# An antibody Fv against a low molecular weight phosphatase family protein

The surface covered on this low molecular weight phosphatase family protein from Actinomycetes consists mostly of loops, with some helical stretches. It is largely polar, with acidic and basic side chains interspersed among small nonpolar patches. All structures here are predicted, and every verdict on binding is computed from the modelled interface rather than measured.

Target: MARSRLPSRSRARAASGPRCRAGTRSCSAPRKHPSPTTEGCPTDPTRAFRGAPALRSSVTTDRPTVLFVCVSNGGKSQMAEALLRAHVGDAAAIHSAGTAPKGKINAESAASVARAGASMEAATSKAINRDLLRTADRVIVLGRDAQVEPVEGMKATIERWDTDEPSVRGIEGDERMDLIRDDIRNRVEALADELGLGRRP

Starting Fv: VH: EVQLVESGGGLVQPGGSLRLSCAASGFTFKGYAIHWVRQAPGKGLEWLGEIYPFDQDTDYADSVKGRFTISADTSKNTAYLQMNSLRAEDTAVYYCARPSDDSDSSPLDYWGQGTLVTVSS VL: DIQMTQSPSSLSASVGDRVTITCRASQDIVNSLAWYQQKPGKAPKLLIYSAYILQSGVPSRFSGSGSGTDFTLTISSLQPEDFATYYCQQSYGGTSTFGQGTKVEIK

Backbone model:
Amino acid sequence: MARSRLPSRSRARAASGPRCRAGTRSCSAPRKHPSPTTEGCPTDPTRAFRGAPALRSSVTTDRPTVLFVCVSNGGKSQMAEALLRAHVGDAAAIHSAGTAPKGKINAESAASVARAGASMEAATSKAINRDLLRTADRVIVLGRDAQVEPVEGMKATIERWDTDEPSVRGIEGDERMDLIRDDIRNRVEALADELGLGRRP
Amino acid sequence: EVQLVESGGGLVQPGGSLRLSCAASGFTFKGYAIHWVRQAPGKGLEWLGEIYPFDQDTDYADSVKGRFTISADTSKNTAYLQMNSLRAEDTAVYYCARPSDDSDSSPLDYWGQGTLVTVSS
Amino acid sequence: DIQMTQSPSSLSASVGDRVTITCRASQDIVNSLAWYQQKPGKAPKLLIYSAYILQSGVPSRFSGSGSGTDFTLTISSLQPEDFATYYCQQSYGGTSTFGQGTKVEIK
Repeated sequence: MARSRLPSRSRARAASGPRCRAGTRSCSAPRKHPSPTTEGCPTDPTRAFRGAPALRSSVTTDRPTVLFVCVSNGGKSQMAEALLRAHVGDAAAIHSAGTAPKGKINAESAASVARAGASMEAATSKAINRDLLRTADRVIVLGRDAQVEPVEGMKATIERWDTDEPSVRGIEGDERMDLIRDDIRNRVEALADELGLGRRP
Repeated sequence: EVQLVESGGGLVQPGGSLRLSCAASGFTFKGYAIHWVRQAPGKGLEWLGEIYPFDQDTDYADSVKGRFTISADTSKNTAYLQMNSLRAEDTAVYYCARPSDDSDSSPLDYWGQGTLVTVSS
Repeated sequence: DIQMTQSPSSLSASVGDRVTITCRASQDIVNSLAWYQQKPGKAPKLLIYSAYILQSGVPSRFSGSGSGTDFTLTISSLQPEDFATYYCQQSYGGTSTFGQGTKVEIK
């Protein structure tokens, strides 16, 4: 059960978009307060109790690594990364990449995930890192066109999500991308359940 | 069904300008990149550039950067190729094309029939 | 821009022949390569994408292979309707490039 671990990363850099700026995330240096010897709590049972990660013993020993892939890494795979991160926080190490990265973020996708409370302010569109591909616990390709070449020693089987295409039904406007987003959200939430992850940052 | 129809071709003198149109129907226009590709008589295909109509984001081939401008009007489901400072070597059939995947990069699955531009005095 | 070098520029072949056409990219494009067929007076038709995936409706005698910089289109047994010009196209990153084309003619 329950093991998972992957650092998350980047944010959308539409640079020009109205800003959906990221202030919420609090990542920062392990606030490890540097040498807490003077942390102000003497015998700190409460501090140790509060700061002690009871979770370390049952969950984080093997924080799962999830890699989402599409062609450009500007849309669907970034949406999946953002939506899973909003759902499980740091309980998983979540990444995305493209088979032919465009170096740009899809502004329509970014707007759609923002309407759902997630953020694509993560990093730029990027190529698949081969070491990450080999070590990831789950590798998921979104859409029909991207093809990921397995690498030697790869842990995961490459999975494919044949995500919704509302445009073939004539659906337009924000509804179109929101339906794609919602399909991806349902799938990432189901993935979180399969990995034993709860909804918590 | 997906349709792309180019128009606006014709005869123009060297140094002149011409605007081509690509009228789109049968799909959500703003969600797909529209590409321009040309083919000089008896020659191969040359990619000119693309636009993503949602945010008007464009990319151009080095050969036409600075002379050609791609734009789109989402209220008319139409992409445009503005060509300036035309030269004889710009004589070609001009195609617009669309990838198969929604909002992602992919190969060009849908093509118009092309419009001929002749640059001659 | 990434350069695509396609060879040969033309070839002559008979019905039933195995035909091989190659493309070389000036840099690693992974598998972001498509092949197109074009007949005179018509728009190009997509045959292969992602270097080796056959487009729906394309006969199985067509196949693609390669990754990185070297790619091959193969027609295992040439048919009369296959006499055409073939183009490769890379779509890695923000710009795209076609090869110069290969004309396949009847011998």

Heavy and light chain residues carry the prefixes H: and L:, while target residues have none; numbering is sequential along each chain. Each variant is compared with the parent sequence, the best design up to that point.

## H:K30R

H:K30R, in CDR-H1, is predicted to boost binding. The lysine merely rests against G173, whereas arginine forms salt bridges with E108 and D174 and a hydrogen bond to the G173 backbone. Its broad guanidinium group probably spans these partners well enough to offset the nearby positive charge of R176. The Fv moves a little, and H:D101 loses its salt bridge to K76. This variant becomes the parent sequence.

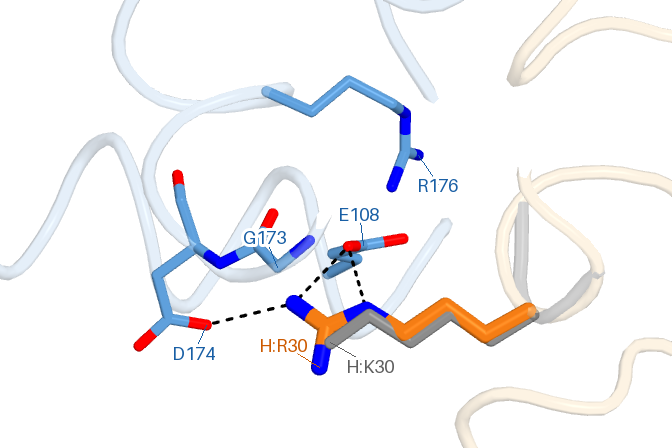
H:K30R beside E108, G173, D174 and R176, with the old side chain gray, the new one orange and target residues blue. The close-ups each come from a single predicted structure, whose polar contacts are dashed; the text follows the consensus of the predictions, so the two can differ.

## H:D104I

H:D104I, in CDR-H3, brings a large predicted loss. The aspartate lies against C70 and V71, hydrogen bonding to the V71 and S72 backbone and the S72 hydroxyl. Isoleucine cannot accept these bonds, and it ends up against R13 as the Fv docks differently. This loop appears to need a polar partner.

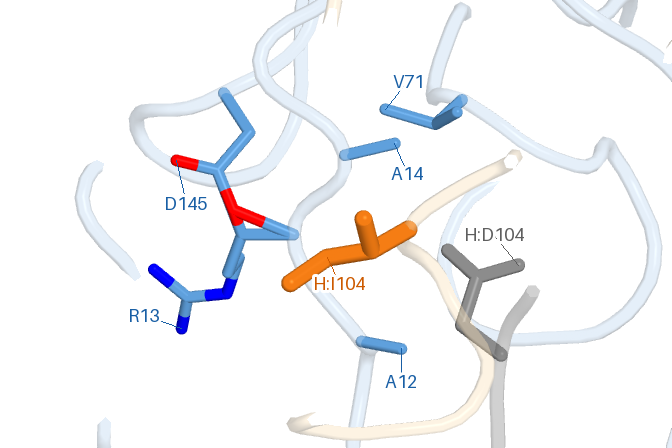
H:D104I, with the old binder overlaid on the new pose, shown with R13, V71 and D145.

## H:T28Q

H:T28Q, in CDR-H1, is expected to reduce affinity. Glutamine keeps the contacts with E172 and R176 and adds S167, but loses threonine's hydrogen bond to the I171 backbone. A short hydroxyl side chain seems to fit that spacing better, and threonine stays.

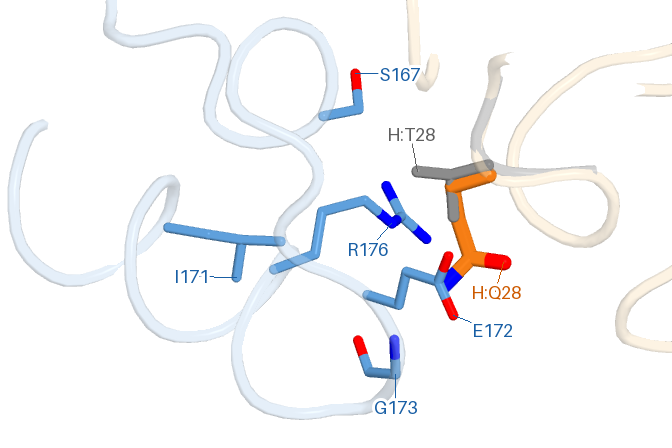
H:T28Q among S167, I171, E172 and R176.

## H:Y52F, H:Q56G and H:D104S

The variant with H:Y52F and H:Q56G in CDR-H2, plus H:D104S, is a much poorer predicted binder. Phenylalanine still touches N106 but lacks tyrosine's hydrogen bonds to N106 and E108. H:S104 leaves V71 and S72 for K102, while position H:56 has no consistent contact either way. CDR-H1 also loses bonds to the I171 and G173 backbone. Abandoning V71 and S72 may matter, though no substitution is isolated here.

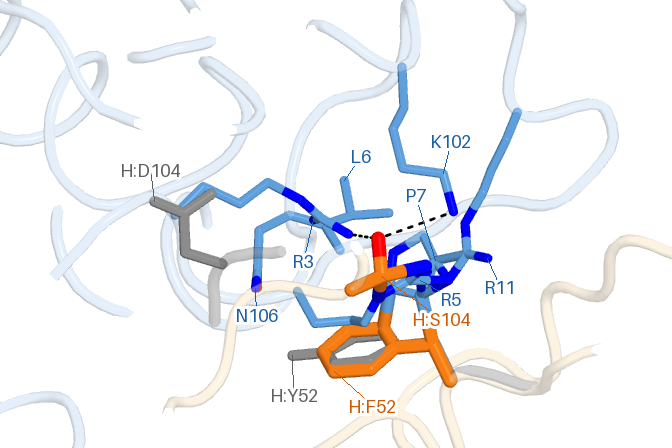
H:D104S and H:Y52F, with the old binder overlaid on the new pose, shown with K102 and N106.

## H:D55S, H:D104I and L:I53V

Combining H:D55S, H:D104I and L:I53V is predicted to diminish binding sharply. In the parent sequence, H:D55 of CDR-H2 touches A107 and L:I53 of CDR-L2 touches Q147. The variant cannot be placed reliably, so its contacts are unknown. The isoleucine at H:104, already damaging alone, could account for the result.

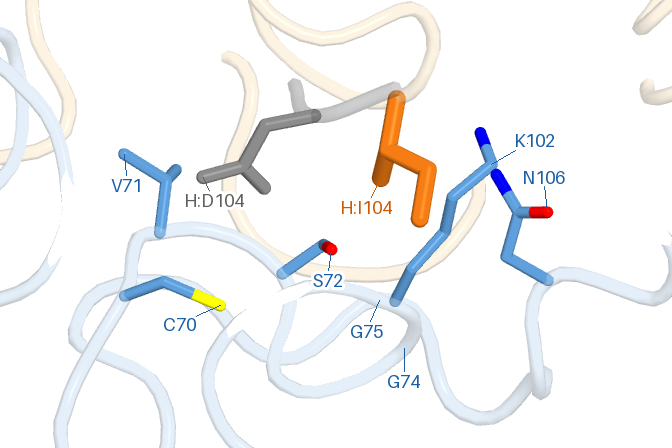
H:D104I overlaid on the parent's pose, near C70, V71 and S72.

## H:S105D

H:S105D, in CDR-H3, leaves predicted binding essentially unchanged. Aspartate retains serine's contact with V71, reaches S72 and forms a salt bridge with K102. The contacts do not explain why this brings no benefit, although burying a carboxylate does carry a desolvation cost. The parent sequence is kept.

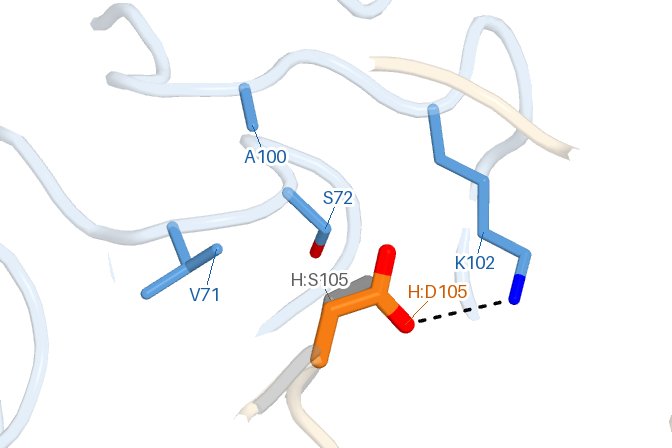
H:S105D beside V71, S72, A100 and K102.

## H:D55Q, H:D57K and H:D59Y

Together, the CDR-H2 substitutions H:D55Q, H:D57K and H:D59Y are expected to hurt binding severely. In the parent sequence, H:D55 meets A107, H:D57 pairs with K104, and H:D59 pairs with K102 and K104. No dependable complex emerges for the variant. Removing these acids while adding a lysine probably spoils the charge match with the target's lysines.

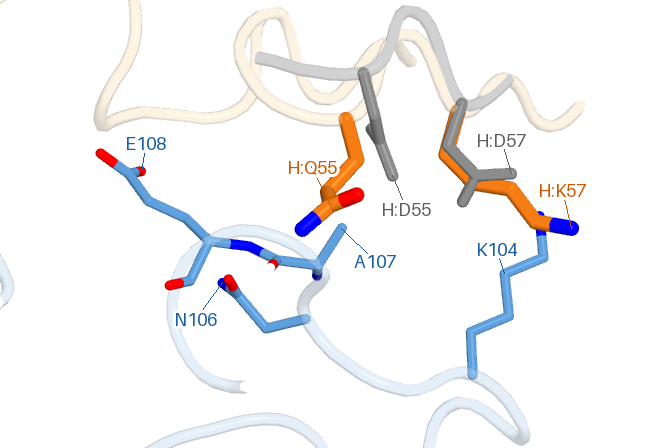
H:D55Q and H:D57K overlaid on the parent's pose, near K104, N106, A107 and E108.

## H:Y52F, H:D101G and H:S105A

H:Y52F, H:D101G and H:S105A jointly give a predicted gain. The Fv adopts a new orientation, with H:F52 against E108 and without tyrosine's hydrogen bonds. In CDR-H3, glycine removes a negative charge that sat near D145 and E165, and only grazes S167 and R176. H:A105 turns from V71 to D145, bonding through its own backbone. Relief of repulsion is a plausible cause, but the credit cannot be divided. All three substitutions enter the parent sequence.

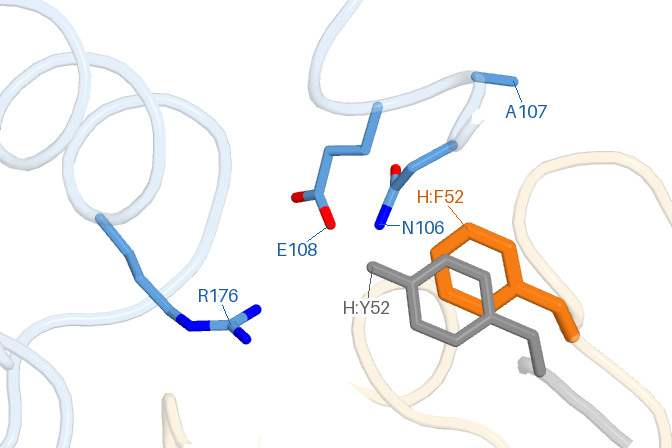
H:Y52F beside N106, A107, E108 and R176.

## H:S103D, L:I53F and L:S91T

With H:S103D, L:I53F and L:S91T, predicted binding is about the same. H:D103 exchanges serine's hydrogen bond to D145 for bonds to V71 and S72, the loop that H:D104 engages in the parent sequence. L:F53 meets Q147 instead of R144, and L:T91, in CDR-L3, brushes A100. CDR-H1 trades some hydrogen bonds for others, so gains and losses may cancel. Nothing is carried forward.

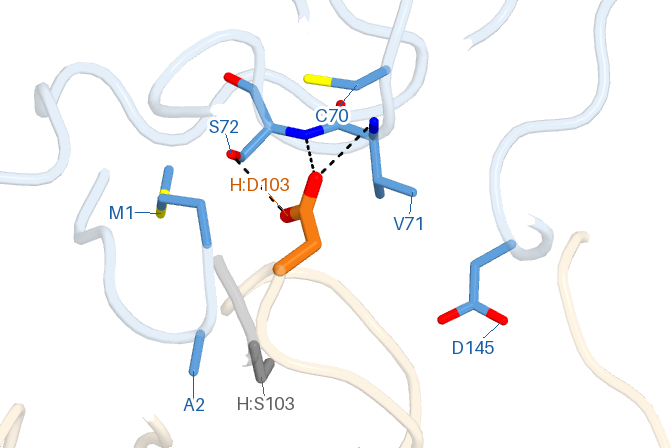
H:S103D near C70, V71, S72 and D145.

## H:F27T, H:D102G and L:Y52G

H:F27T, H:D102G and L:Y52G make no appreciable difference to predicted binding. Position H:27, in CDR-H1, only skims E172 in either form. Glycine at H:102, in CDR-H3, gives up a salt bridge to R176 and hydrogen bonds to K76 and S167, while L:G52, in CDR-L2, loses contact with Q147. The contacts leave this tolerance unexplained, and the parent sequence stands.

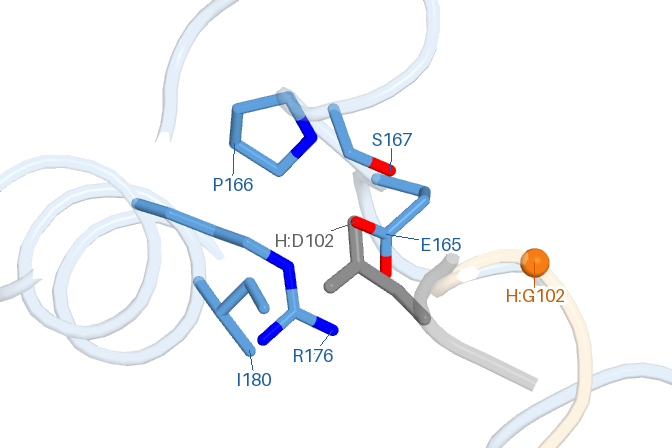
H:D102G near E165, S167, R176 and I180.

## H:S103D, H:D104S and H:A105E

The CDR-H3 combination H:S103D, H:D104S and H:A105E is expected to enhance affinity. In a changed docking arrangement, H:D103 takes over the hydrogen bonds to V71 and S72, and H:S104 bonds to K102. H:E105 leaves D145 to lie against S72 and form a salt bridge with K102. Unlike the earlier variant containing H:D104S, this one supplies another aspartate for V71 and S72, which may explain the difference. It becomes the parent sequence.

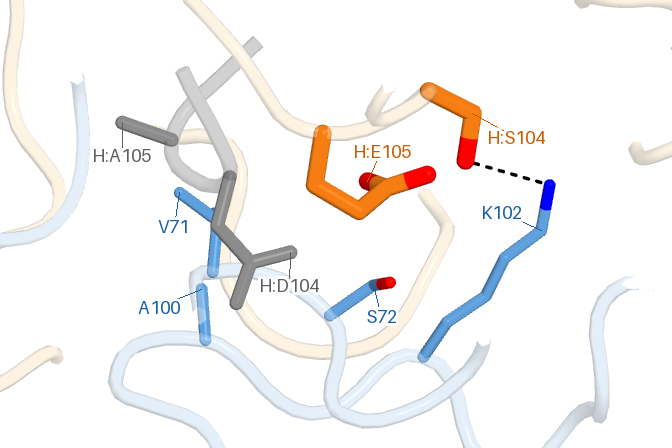
H:D104S and H:A105E, with the old binder overlaid on the new pose, shown with V71, S72, A100 and K102.

## H:R30K, H:F52Y and H:D103S

Restoring starting residues through H:R30K, H:F52Y and H:D103S causes a large predicted loss. The Fv reorients, and tyrosine regains its hydrogen bonds to N106 and E108. However, H:K30 loses the salt bridges and only grazes D174, while H:S103 makes no lasting contact. Neither H:103 nor H:104 now offers a carboxylate to V71 and S72, which probably adds to the cost of losing the arginine.

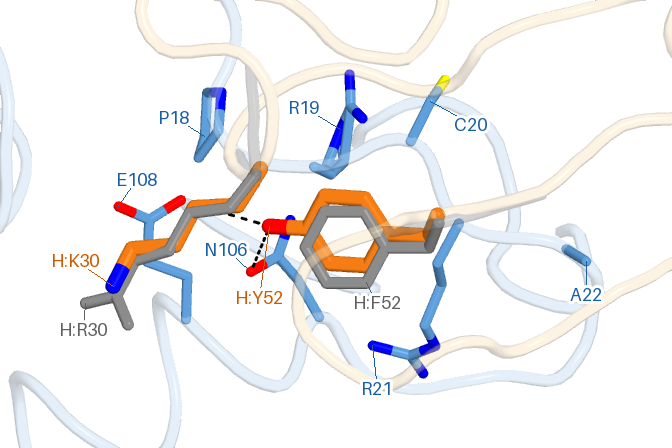
H:F52Y and H:R30K, with the old binder overlaid on the new pose, shown with N106 and E108.

## H:Y32I, H:D57G and H:G101A

The variant carrying H:Y32I, H:D57G and H:G101A is a far poorer predicted binder. H:Y32, in CDR-H1, hydrogen bonds to E165 and lies against S167 and R176; isoleucine keeps none of this. H:G57 forfeits the salt bridge with K104, and H:A101 loses glycine's faint contact with D145. The Fv sits differently, and the lost polar interactions are the likelier cause.

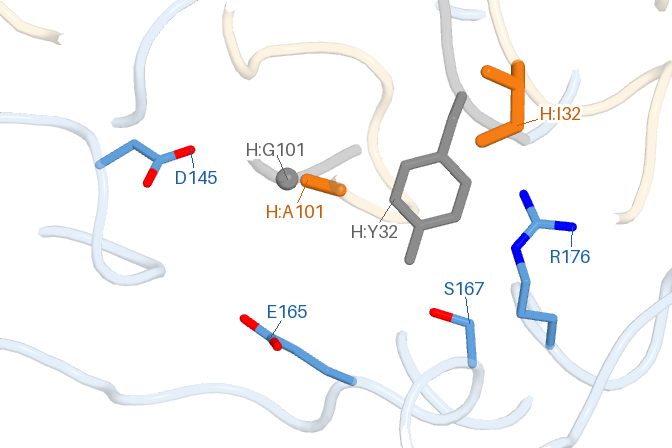
H:G101A and H:Y32I near D145, E165, S167 and R176.

## H:F52R, H:F54K and L:S91V

H:F52R, H:F54K and L:S91V are together predicted to diminish binding greatly. The parent's CDR-H2 phenylalanines cover N106, A107 and E108, while L:S91 is only marginally in touch with A100. The variant's placement is too uncertain to assign contacts. Although E108 is acidic, flexible cations may replace the rings poorly, particularly with K102 and K104 nearby.

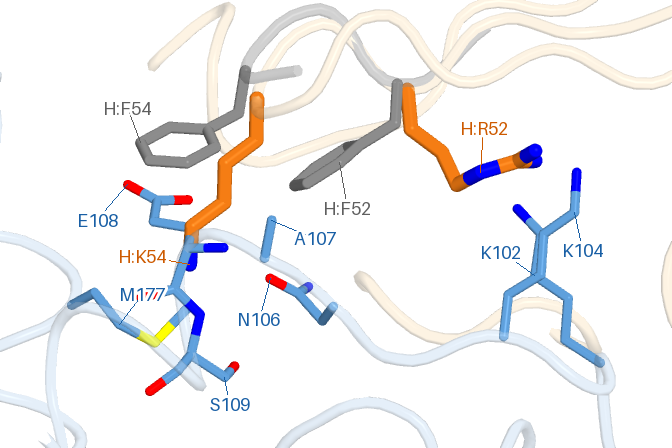
H:F52R and H:F54K overlaid on the parent's pose, near K104, N106, A107 and E108.

## H:D57N, H:S106D and L:S50K

H:D57N, H:S106D and L:S50K are expected to reduce affinity steeply. In the parent sequence, H:D57 pairs with K104, H:S106 of CDR-H3 hydrogen bonds to D145, and L:S50 of CDR-L2 bonds to the D145 backbone. The variant yields no trustworthy complex. Asparagine removes a complementary charge, aspartate could repel D145, and lysine may crowd a serine-sized site.

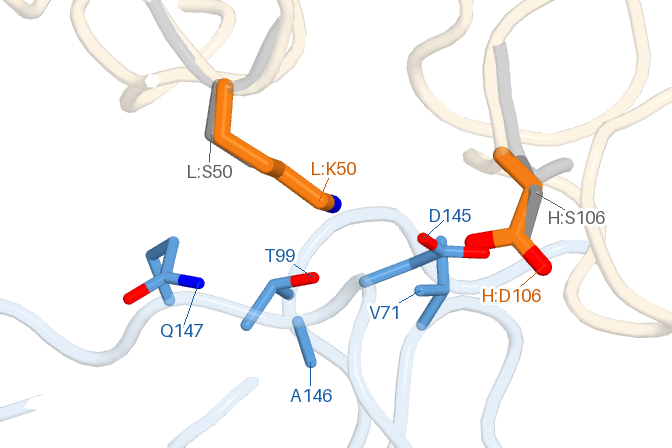
L:S50K and H:S106D overlaid on the parent's pose, near D145, A146 and Q147.

## The resulting design

The best design carries H:K30R, H:Y52F, H:D101G, H:S103D, H:D104S and H:S105E relative to the start. It is a far better predicted binder, with a confidently modelled interface.

Final Fv: VH: EVQLVESGGGLVQPGGSLRLSCAASGFTFRGYAIHWVRQAPGKGLEWLGEIFPFDQDTDYADSVKGRFTISADTSKNTAYLQMNSLRAEDTAVYYCARPSGDDSESPLDYWGQGTLVTVSS VL: DIQMTQSPSSLSASVGDRVTITCRASQDIVNSLAWYQQKPGKAPKLLIYSAYILQSGVPSRFSGSGSGTDFTLTISSLQPEDFATYYCQQSYGGTSTFGQGTKVEIK

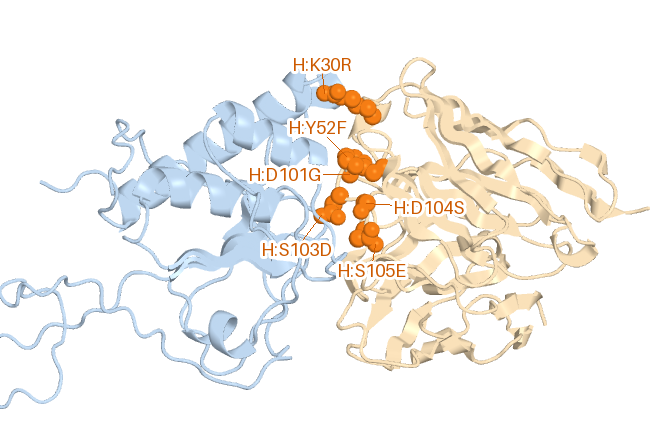
The final complex, with the target pale blue, the binder pale orange and side chains that differ from the start as orange spheres.

## What this target wants from a binder

Single substitutions give the clearest guidance. The predictions favor arginine at H:30 to bridge E108 and D174, threonine at H:28 for the I171 backbone, and a CDR-H3 aspartate facing V71 and S72. That aspartate can sit at H:104 or, in the remodelled loop, at H:103.

Combined substitutions suggest the rest. The predictions favor acids at H:57 and H:59 opposite K102 and K104, aromatic rings at H:52 and H:54 over N106 to E108, and tyrosine at H:32 beside E165. Near D145 they favor small neutral residues: glycine at H:101 and serine at H:106 and L:50. Glutamate at H:105 suits K102 in the final loop, although aspartate there alone makes no difference.

The changes to avoid, on these predictions, are leaving V71 and S72 without a carboxylate, putting positive charges into CDR-H2, and placing acids beside D145.